# Design review: a minibinder against a DUF4180 domain-containing protein

The target was a DUF4180 domain-containing protein from the Bacteroidota/Chlorobiota group.

Target sequence: MKIILIIGMNTHTIDYTNPELPKGITAEMIEQGTKATVNKLSSIGFQAELFLIDAGTVAPGNLEQLVRRVNYDGIVVGNGIRGVASNFILFEQIINIIHENAPKSKIIFNTLPNNTDEAVKRWL

Starting binder sequence: GAAEAAAENAEEVRRWRAMLEERAGEPFSEEEREIARRLDAETDPDKGLNLMWQWLFAQHRRQR

This is the structural model for those sequences.
Amino acid sequence: MKIILIIGMNTHTIDYTNPELPKGITAEMIEQGTKATVNKLSSIGFQAELFLIDAGTVAPGNLEQLVRRVNYDGIVVGNGIRGVASNFILFEQIINIIHENAPKSKIIFNTLPNNTDEAVKRWL
Amino acid sequence: GAAEAAAENAEEVRRWRAMLEERAGEPFSEEEREIARRLDAETDPDKGLNLMWQWLFAQHRRQR
Repeated sequence: MKIILIIGMNTHTIDYTNPELPKGITAEMIEQGTKATVNKLSSIGFQAELFLIDAGTVAPGNLEQLVRRVNYDGIVVGNGIRGVASNFILFEQIINIIHENAPKSKIIFNTLPNNTDEAVKRWL
Repeated sequence: GAAEAAAENAEEVRRWRAMLEERAGEPFSEEEREIARRLDAETDPDKGLNLMWQWLFAQHRRQR
């Protein structure tokens, strides 16, 4: 069984008035999309784990220790980090942590909260 | 199991269709109208969720 880490934002800490986000998006919508993607991954034989980062942080604290300890087959960097311009430093830090500590893990990008299974299948 | 997951997804799709209806008076692009037509006809909850997200991001790209 292949093991996937999904790195995303803690939806309870997001500022939903941010114009960098689609109008009308809510925490519930993102959470339902994430739940759907985890269920789809499980149904096709992947185990998915979530690593959620609070909005406004510039360093993903325990990520380095986690990816050293667990040999993830794939690491998904969520669109809420990669696609939000104000998160570019956080995104850069995440990529370098993975590069230095989990070089055998495939780095994977989704474009929607609920299409991560398609993204995973491109590489794994 | 699978029946429970399908029921939860169907409820989510009904919520998306309600949002479509709420915004029906807005001047959407042809891309947005095409996605909305596909969403309105869709019966697979997972595909419906995908189409709803595509619809929201299409609106976002147009408004930026």

Every structure and outcome here was computed, with variants judged by a score of the predicted interface and not by experiment.

## 1. F57Y

Binder F57, in helix 3, had no assignable contacts, because the starting design could not be placed reliably on the target. With tyrosine there, the score was essentially unchanged, and the start remained the current lead. Y57 lay against target P22 and L112 and hydrogen-bonded to target N79, but these contacts brought no clear advantage.

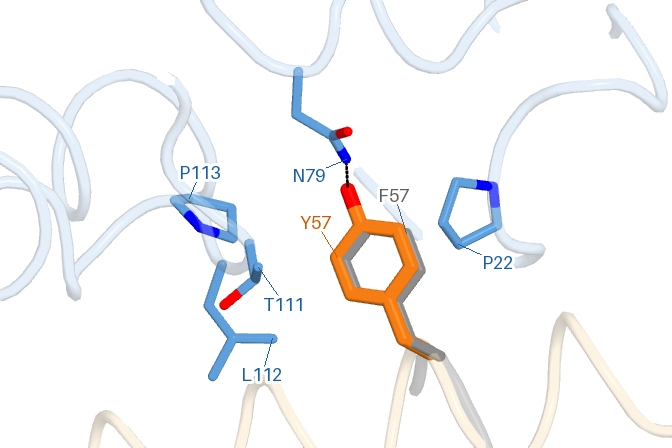
F57Y is shown with the old side chain in gray, the new one in orange, and target P22, N79 and L112 among the residues in blue. The close-ups each come from a single predicted structure, whose polar contacts are dashed; the text goes by what most predictions agree on, which may be fewer bonds.

## 2. H60I

Isoleucine replaced H60, another helix 3 residue whose partners were unknown in the starting binder. The result was a predicted loss, and histidine stayed. This variant also lacked a dependable binding mode, so no contact could account for the difference.

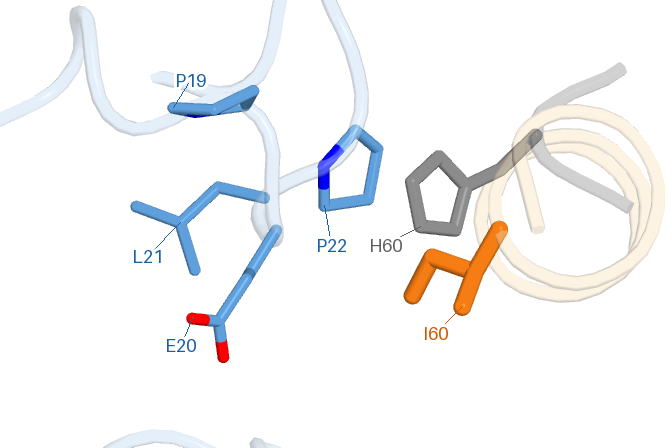
H60I is shown beside target P19, E20, L21 and P22.

## 3. N50T

Binder N50, in helix 3 and likewise without defined contacts, became threonine. The variant was superior by the score and became the current lead. The complex was now modelled with confidence, and T50 formed a hydrogen bond to target N114. Threonine's short side chain may have held a polar group at a suitable distance from that loop residue.

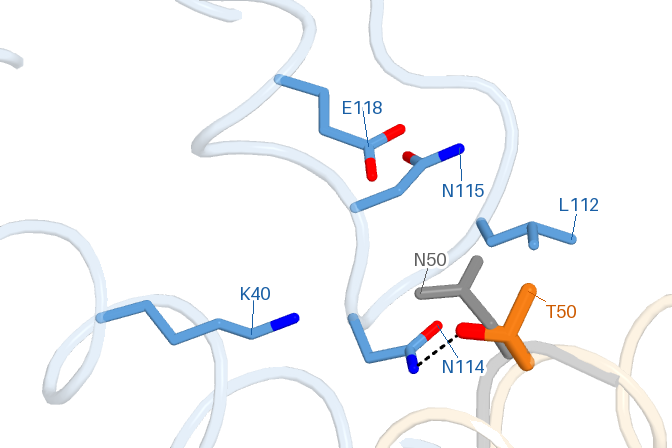
N50T is shown with target K40, L112, N114 and N115.

## 4. W16S

In the current lead, W16 of helix 1 rested on target M29. Changing it to serine was expected to reduce affinity, and the substitution was dropped. The variant could no longer be positioned reliably. Serine was probably too small and polar to cover the hydrophobic methionine side chain.

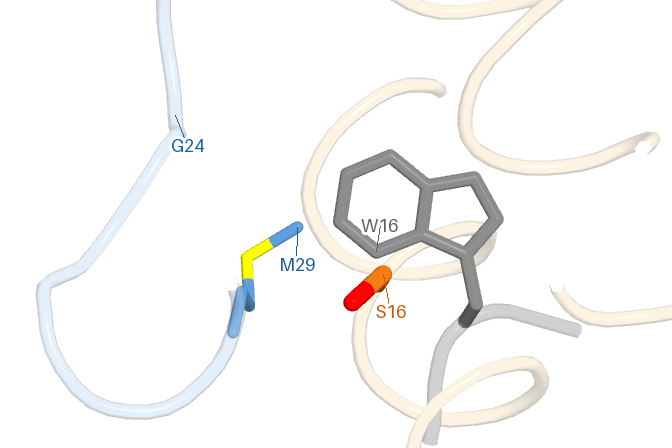
W16S is shown near target G24 and M29.

## 5. L56D

Aspartate took the place of binder L56, which packed from helix 3 against target P22 and I25. A large predicted loss followed, so leucine was retained. No trustworthy pose emerged. A likely cause was the cost of stripping water from a carboxylate to set it against a nonpolar patch.

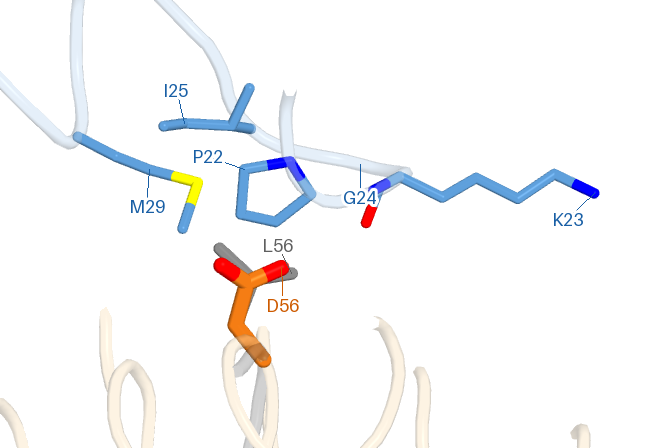
L56D is overlaid on the earlier design's pose, with target P22, G24, I25 and M29.

## 6. W53N

Binder W53, in helix 3, spanned target I25, M29, I30, L112 and P113 before it was changed to asparagine. By the score this variant was far inferior, and it was set aside. Its placement on the target was uncertain. A small amide presumably could not fill the hydrophobic space between the target's helix and neighboring loops.

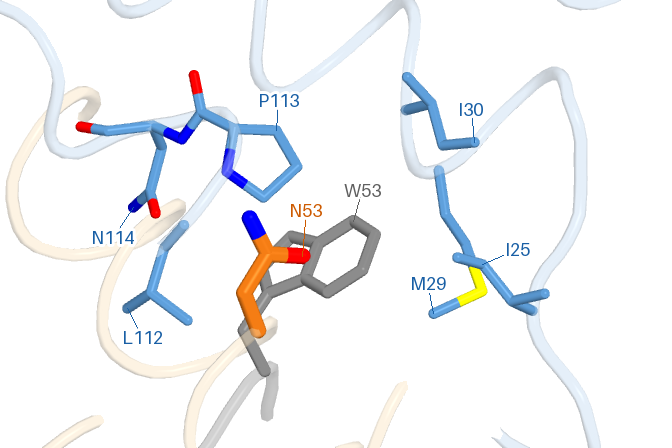
W53N is overlaid on the earlier design's pose, among target I25, M29, I30, L112 and P113.

## 7. H60I

Isoleucine was tried again at binder position 60, now with T50 present. Here H60 lay along target E20, L21 and P22 and hydrogen-bonded to the E20 backbone. The substitution again gave a predicted loss and was not kept. No reliable pose was obtained, but isoleucine's side chain cannot form that hydrogen bond, which may have mattered.

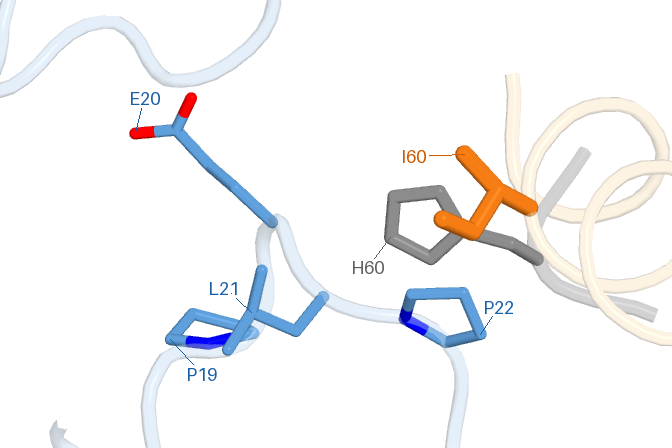
H60I is shown along the target loop from P19 to P22.

## 8. E12L

E12, in binder helix 1, touched target Q32. Leucine in its place was expected to enhance affinity, making N50T+E12L the current lead. L12 kept the Q32 contact and also reached target M29. Better nonpolar cover of the methionine apparently outweighed losses elsewhere: binder N9 no longer hydrogen-bonded to target Q32, and binder H60 no longer packed against target E20.

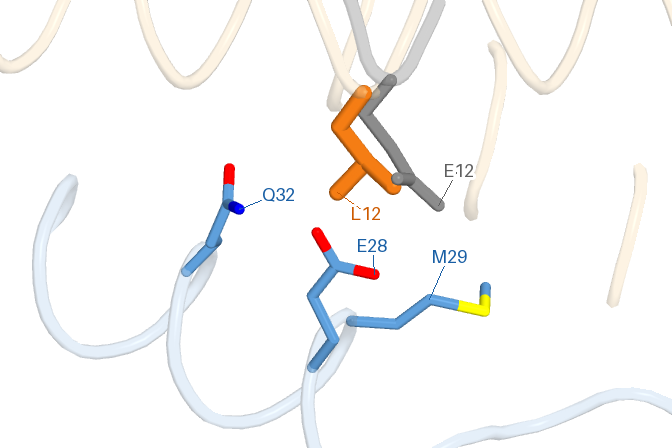
E12L is shown facing target E28, M29 and Q32.

## 9. E8Y

Tyrosine replaced binder E8, a helix 1 residue that formed a salt bridge with target K35. The variant scored as inferior, and glutamate stayed. Y8 leaned on target E28 and Q32 and hydrogen-bonded to E28. These new contacts seemed to be worth less than the charge pair they displaced.

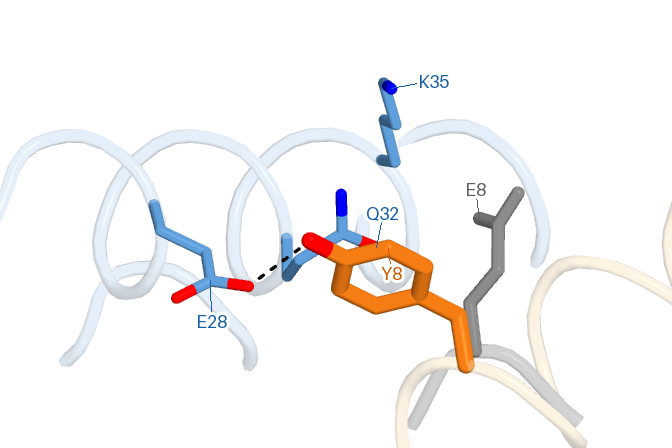
E8Y is shown with target E28, Q32 and K35.

## 10. W53F

Binder W53, still in contact with target I25, M29, I30, L112 and P113, was changed to phenylalanine. This produced a predicted gain and was carried forward. F53 kept target M29, L112 and P113, while exchanging I25 and I30 for G33 and N114. Binder D46 gained hydrogen bonds to target N114, including through its own backbone, while binder L56 lost touch with target P22.

The smaller ring may have let helix 3 settle closer to the target's N114 loop. Taken with W53N, this suggested that the site could accept less bulk provided the side chain stayed hydrophobic.

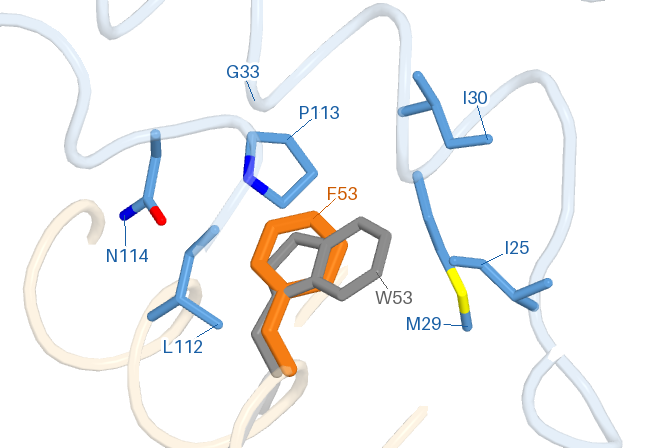
W53F is shown among target I25, M29, I30, G33, L112, P113 and N114.

## 11. F57M

Methionine was substituted for binder F57, which now sat against target P22 and L112. The predicted effect was neutral, and the current lead kept phenylalanine. M57 only grazed the same residues. As tyrosine had also made little difference, the position appeared tolerant of large, mostly nonpolar side chains.

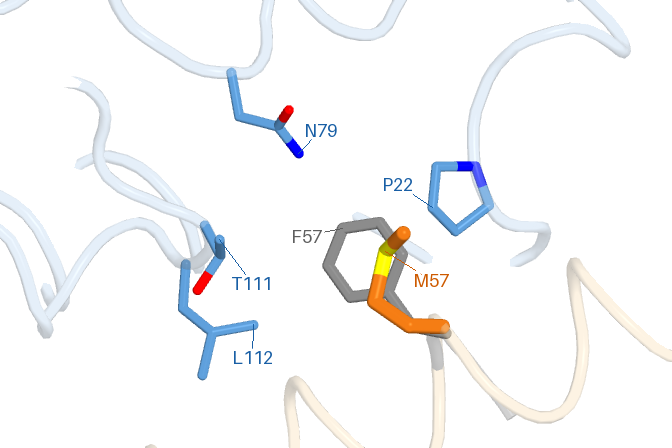
F57M is shown near target P22, N79, T111 and L112.

## 12. D46M

D46, in binder helix 3, packed against target K40, formed a salt bridge with it and hydrogen-bonded to target N114. Methionine here was expected to reduce affinity and was not adopted. M46 touched target A36 instead, and binder L56 lost its contact with target M29. The new nonpolar contact probably could not repay the loss of the charge pair and hydrogen bonds.

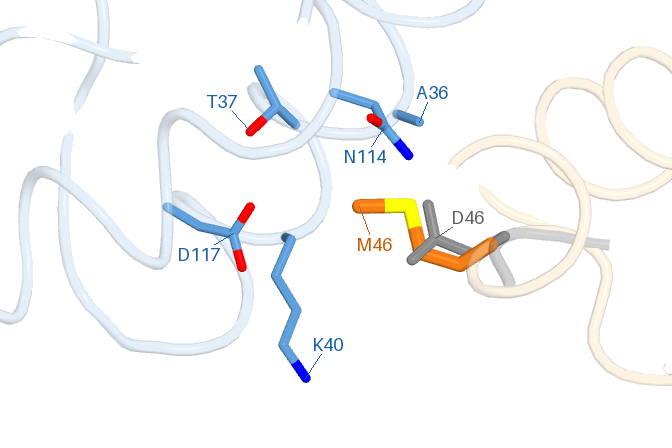
D46M is shown with target A36, K40 and N114.

## 13. R64Q

The binder's C-terminal residue, R64, lay in a loop and made no consistent contact with the target. Glutamine there proved superior by the score and joined the current lead. Q64 merely brushed target P19, so the contacts did not explain the gain.

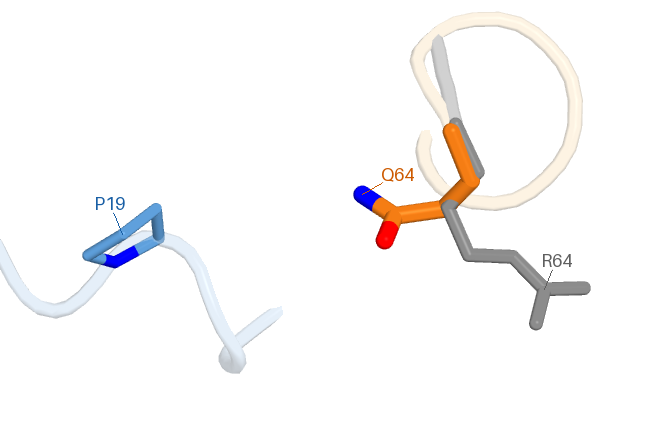
R64Q is shown beside target P19.

## 14. L56Y

Binder L56, by now nestled against target G24, I25 and M29, became tyrosine. The outcome was a predicted loss, leaving the current lead unchanged. Y56 kept G24 and M29 but not I25. Binder W16 came away from target M29, and the backbone of binder D46 lost its bond to target N114.

Binder E8, L12 and F53 gained contacts with target Q32, E28 and I25, respectively, but these did not compensate. The bulkier ring may have shifted the binder. Together with L56D, this pointed to a site suited to a medium-sized aliphatic residue.

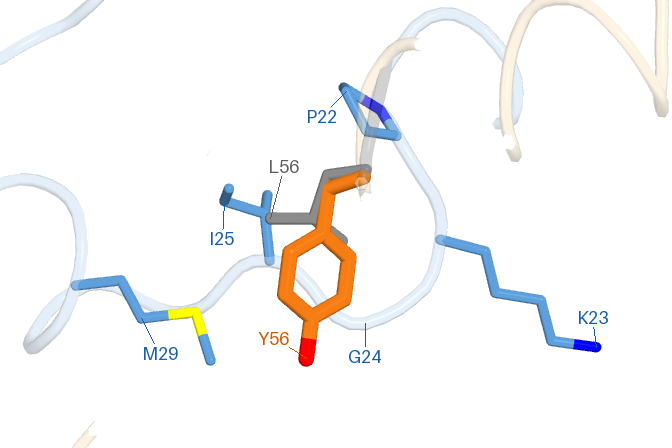
L56Y is shown with target P22, G24, I25 and M29.

## 15. H60K

Lysine replaced binder H60, which contacted target E20, L21 and P22 and hydrogen-bonded to the E20 backbone. The variant was inferior by the score and was discarded. K60 reproduced those interactions, but binder D46 lost its hydrogen bonds to target N114, and binder R23 came close to the similarly charged target K23. The penalty may therefore have arisen elsewhere in the interface, with histidine supporting a better overall fit than either lysine or isoleucine.

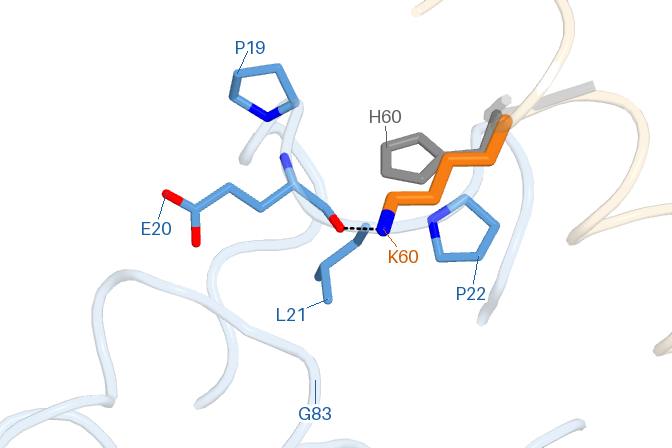
H60K is shown beside target P19, E20, L21 and P22.

## 16. D46K

Binder D46, the partner of target K40 and N114, was next changed to lysine. This was expected to reduce affinity sharply, and aspartate was retained. K46 made only glancing contact with target N114, and the salt bridge was gone, although binder E8 gained packing and a hydrogen bond with target Q32. Like methionine, lysine removed the acidic partner of target K40. It also put a positive charge near that residue, a plausible reason for the larger loss.

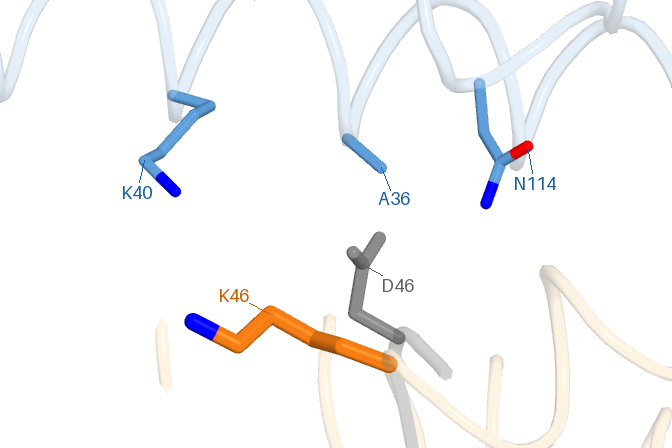
D46K is shown near target A36, K40 and N114.

## 17. W16F

Phenylalanine replaced binder W16, which lay on target M29. The change brought a predicted gain and was kept. F16 preserved the methionine contact, and binder L12 now reached target E28 as well. Given the loss with serine, the position seemed to need a substantial hydrophobic group, and the more compact ring may have let helix 1 fit better.

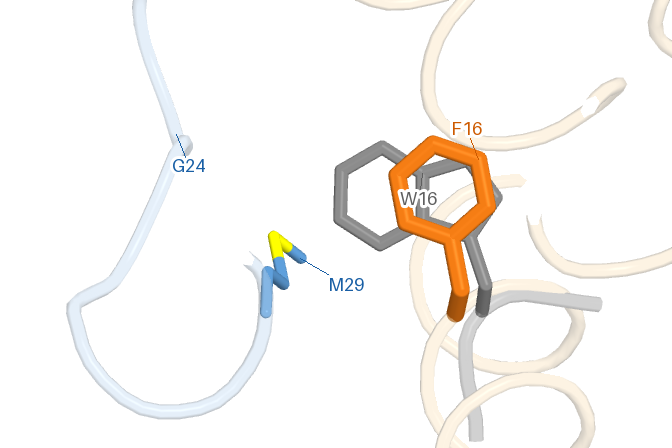
W16F is shown with target G24 and M29.

## The best design and what the predictions favor

The best design in the series carried E12L+W16F+N50T+W53F+R64Q. It was far superior to the start by the score, and its interface was predicted with confidence.

Final binder sequence: GAAEAAAENAELVRRFRAMLEERAGEPFSEEEREIARRLDAETDPDKGLTLMFQWLFAQHRRQQ

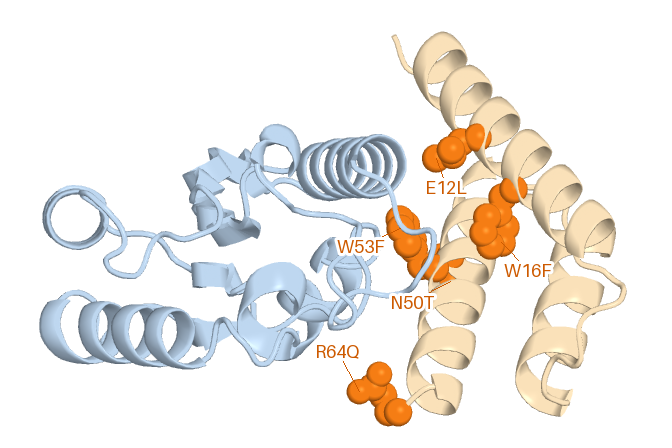
The whole final complex is shown with the target in pale blue, the binder in pale orange, and the side chains that differ from the start as orange spheres.

The predictions favored a hydrophobic cluster around target M29, supplied by binder L12, F16, M52, F53 and L56. Fit appeared to matter more than bulk. Phenylalanine was preferred to tryptophan at binder positions 16 and 53, and leucine to tyrosine at 56. Small polar or charged residues in this cluster were disfavored, most strongly asparagine at 53 and aspartate at 56.

Around the cluster, the predictions favored matched polar partners: an acid at binder position 46 for target K40, another at 8 for target K35, threonine at 50 for target N114, and histidine at 60 for the target's E20–P22 loop. In the final model, binder R15 also paired with target E28, and binder Q59 hydrogen-bonded to the backbone of target K23. Like M52, these binder residues were never varied, so their contributions remained untested.

Binder position 57 accepted phenylalanine, tyrosine or methionine about equally, and glutamine was preferred to arginine at 64 for no evident structural reason. The changes to avoid, by these predictions, were making the cluster polar, crowding it with larger rings, replacing binder H60 with isoleucine or lysine, and giving up the salt bridges to the target's lysines, especially by placing a positive charge opposite target K40.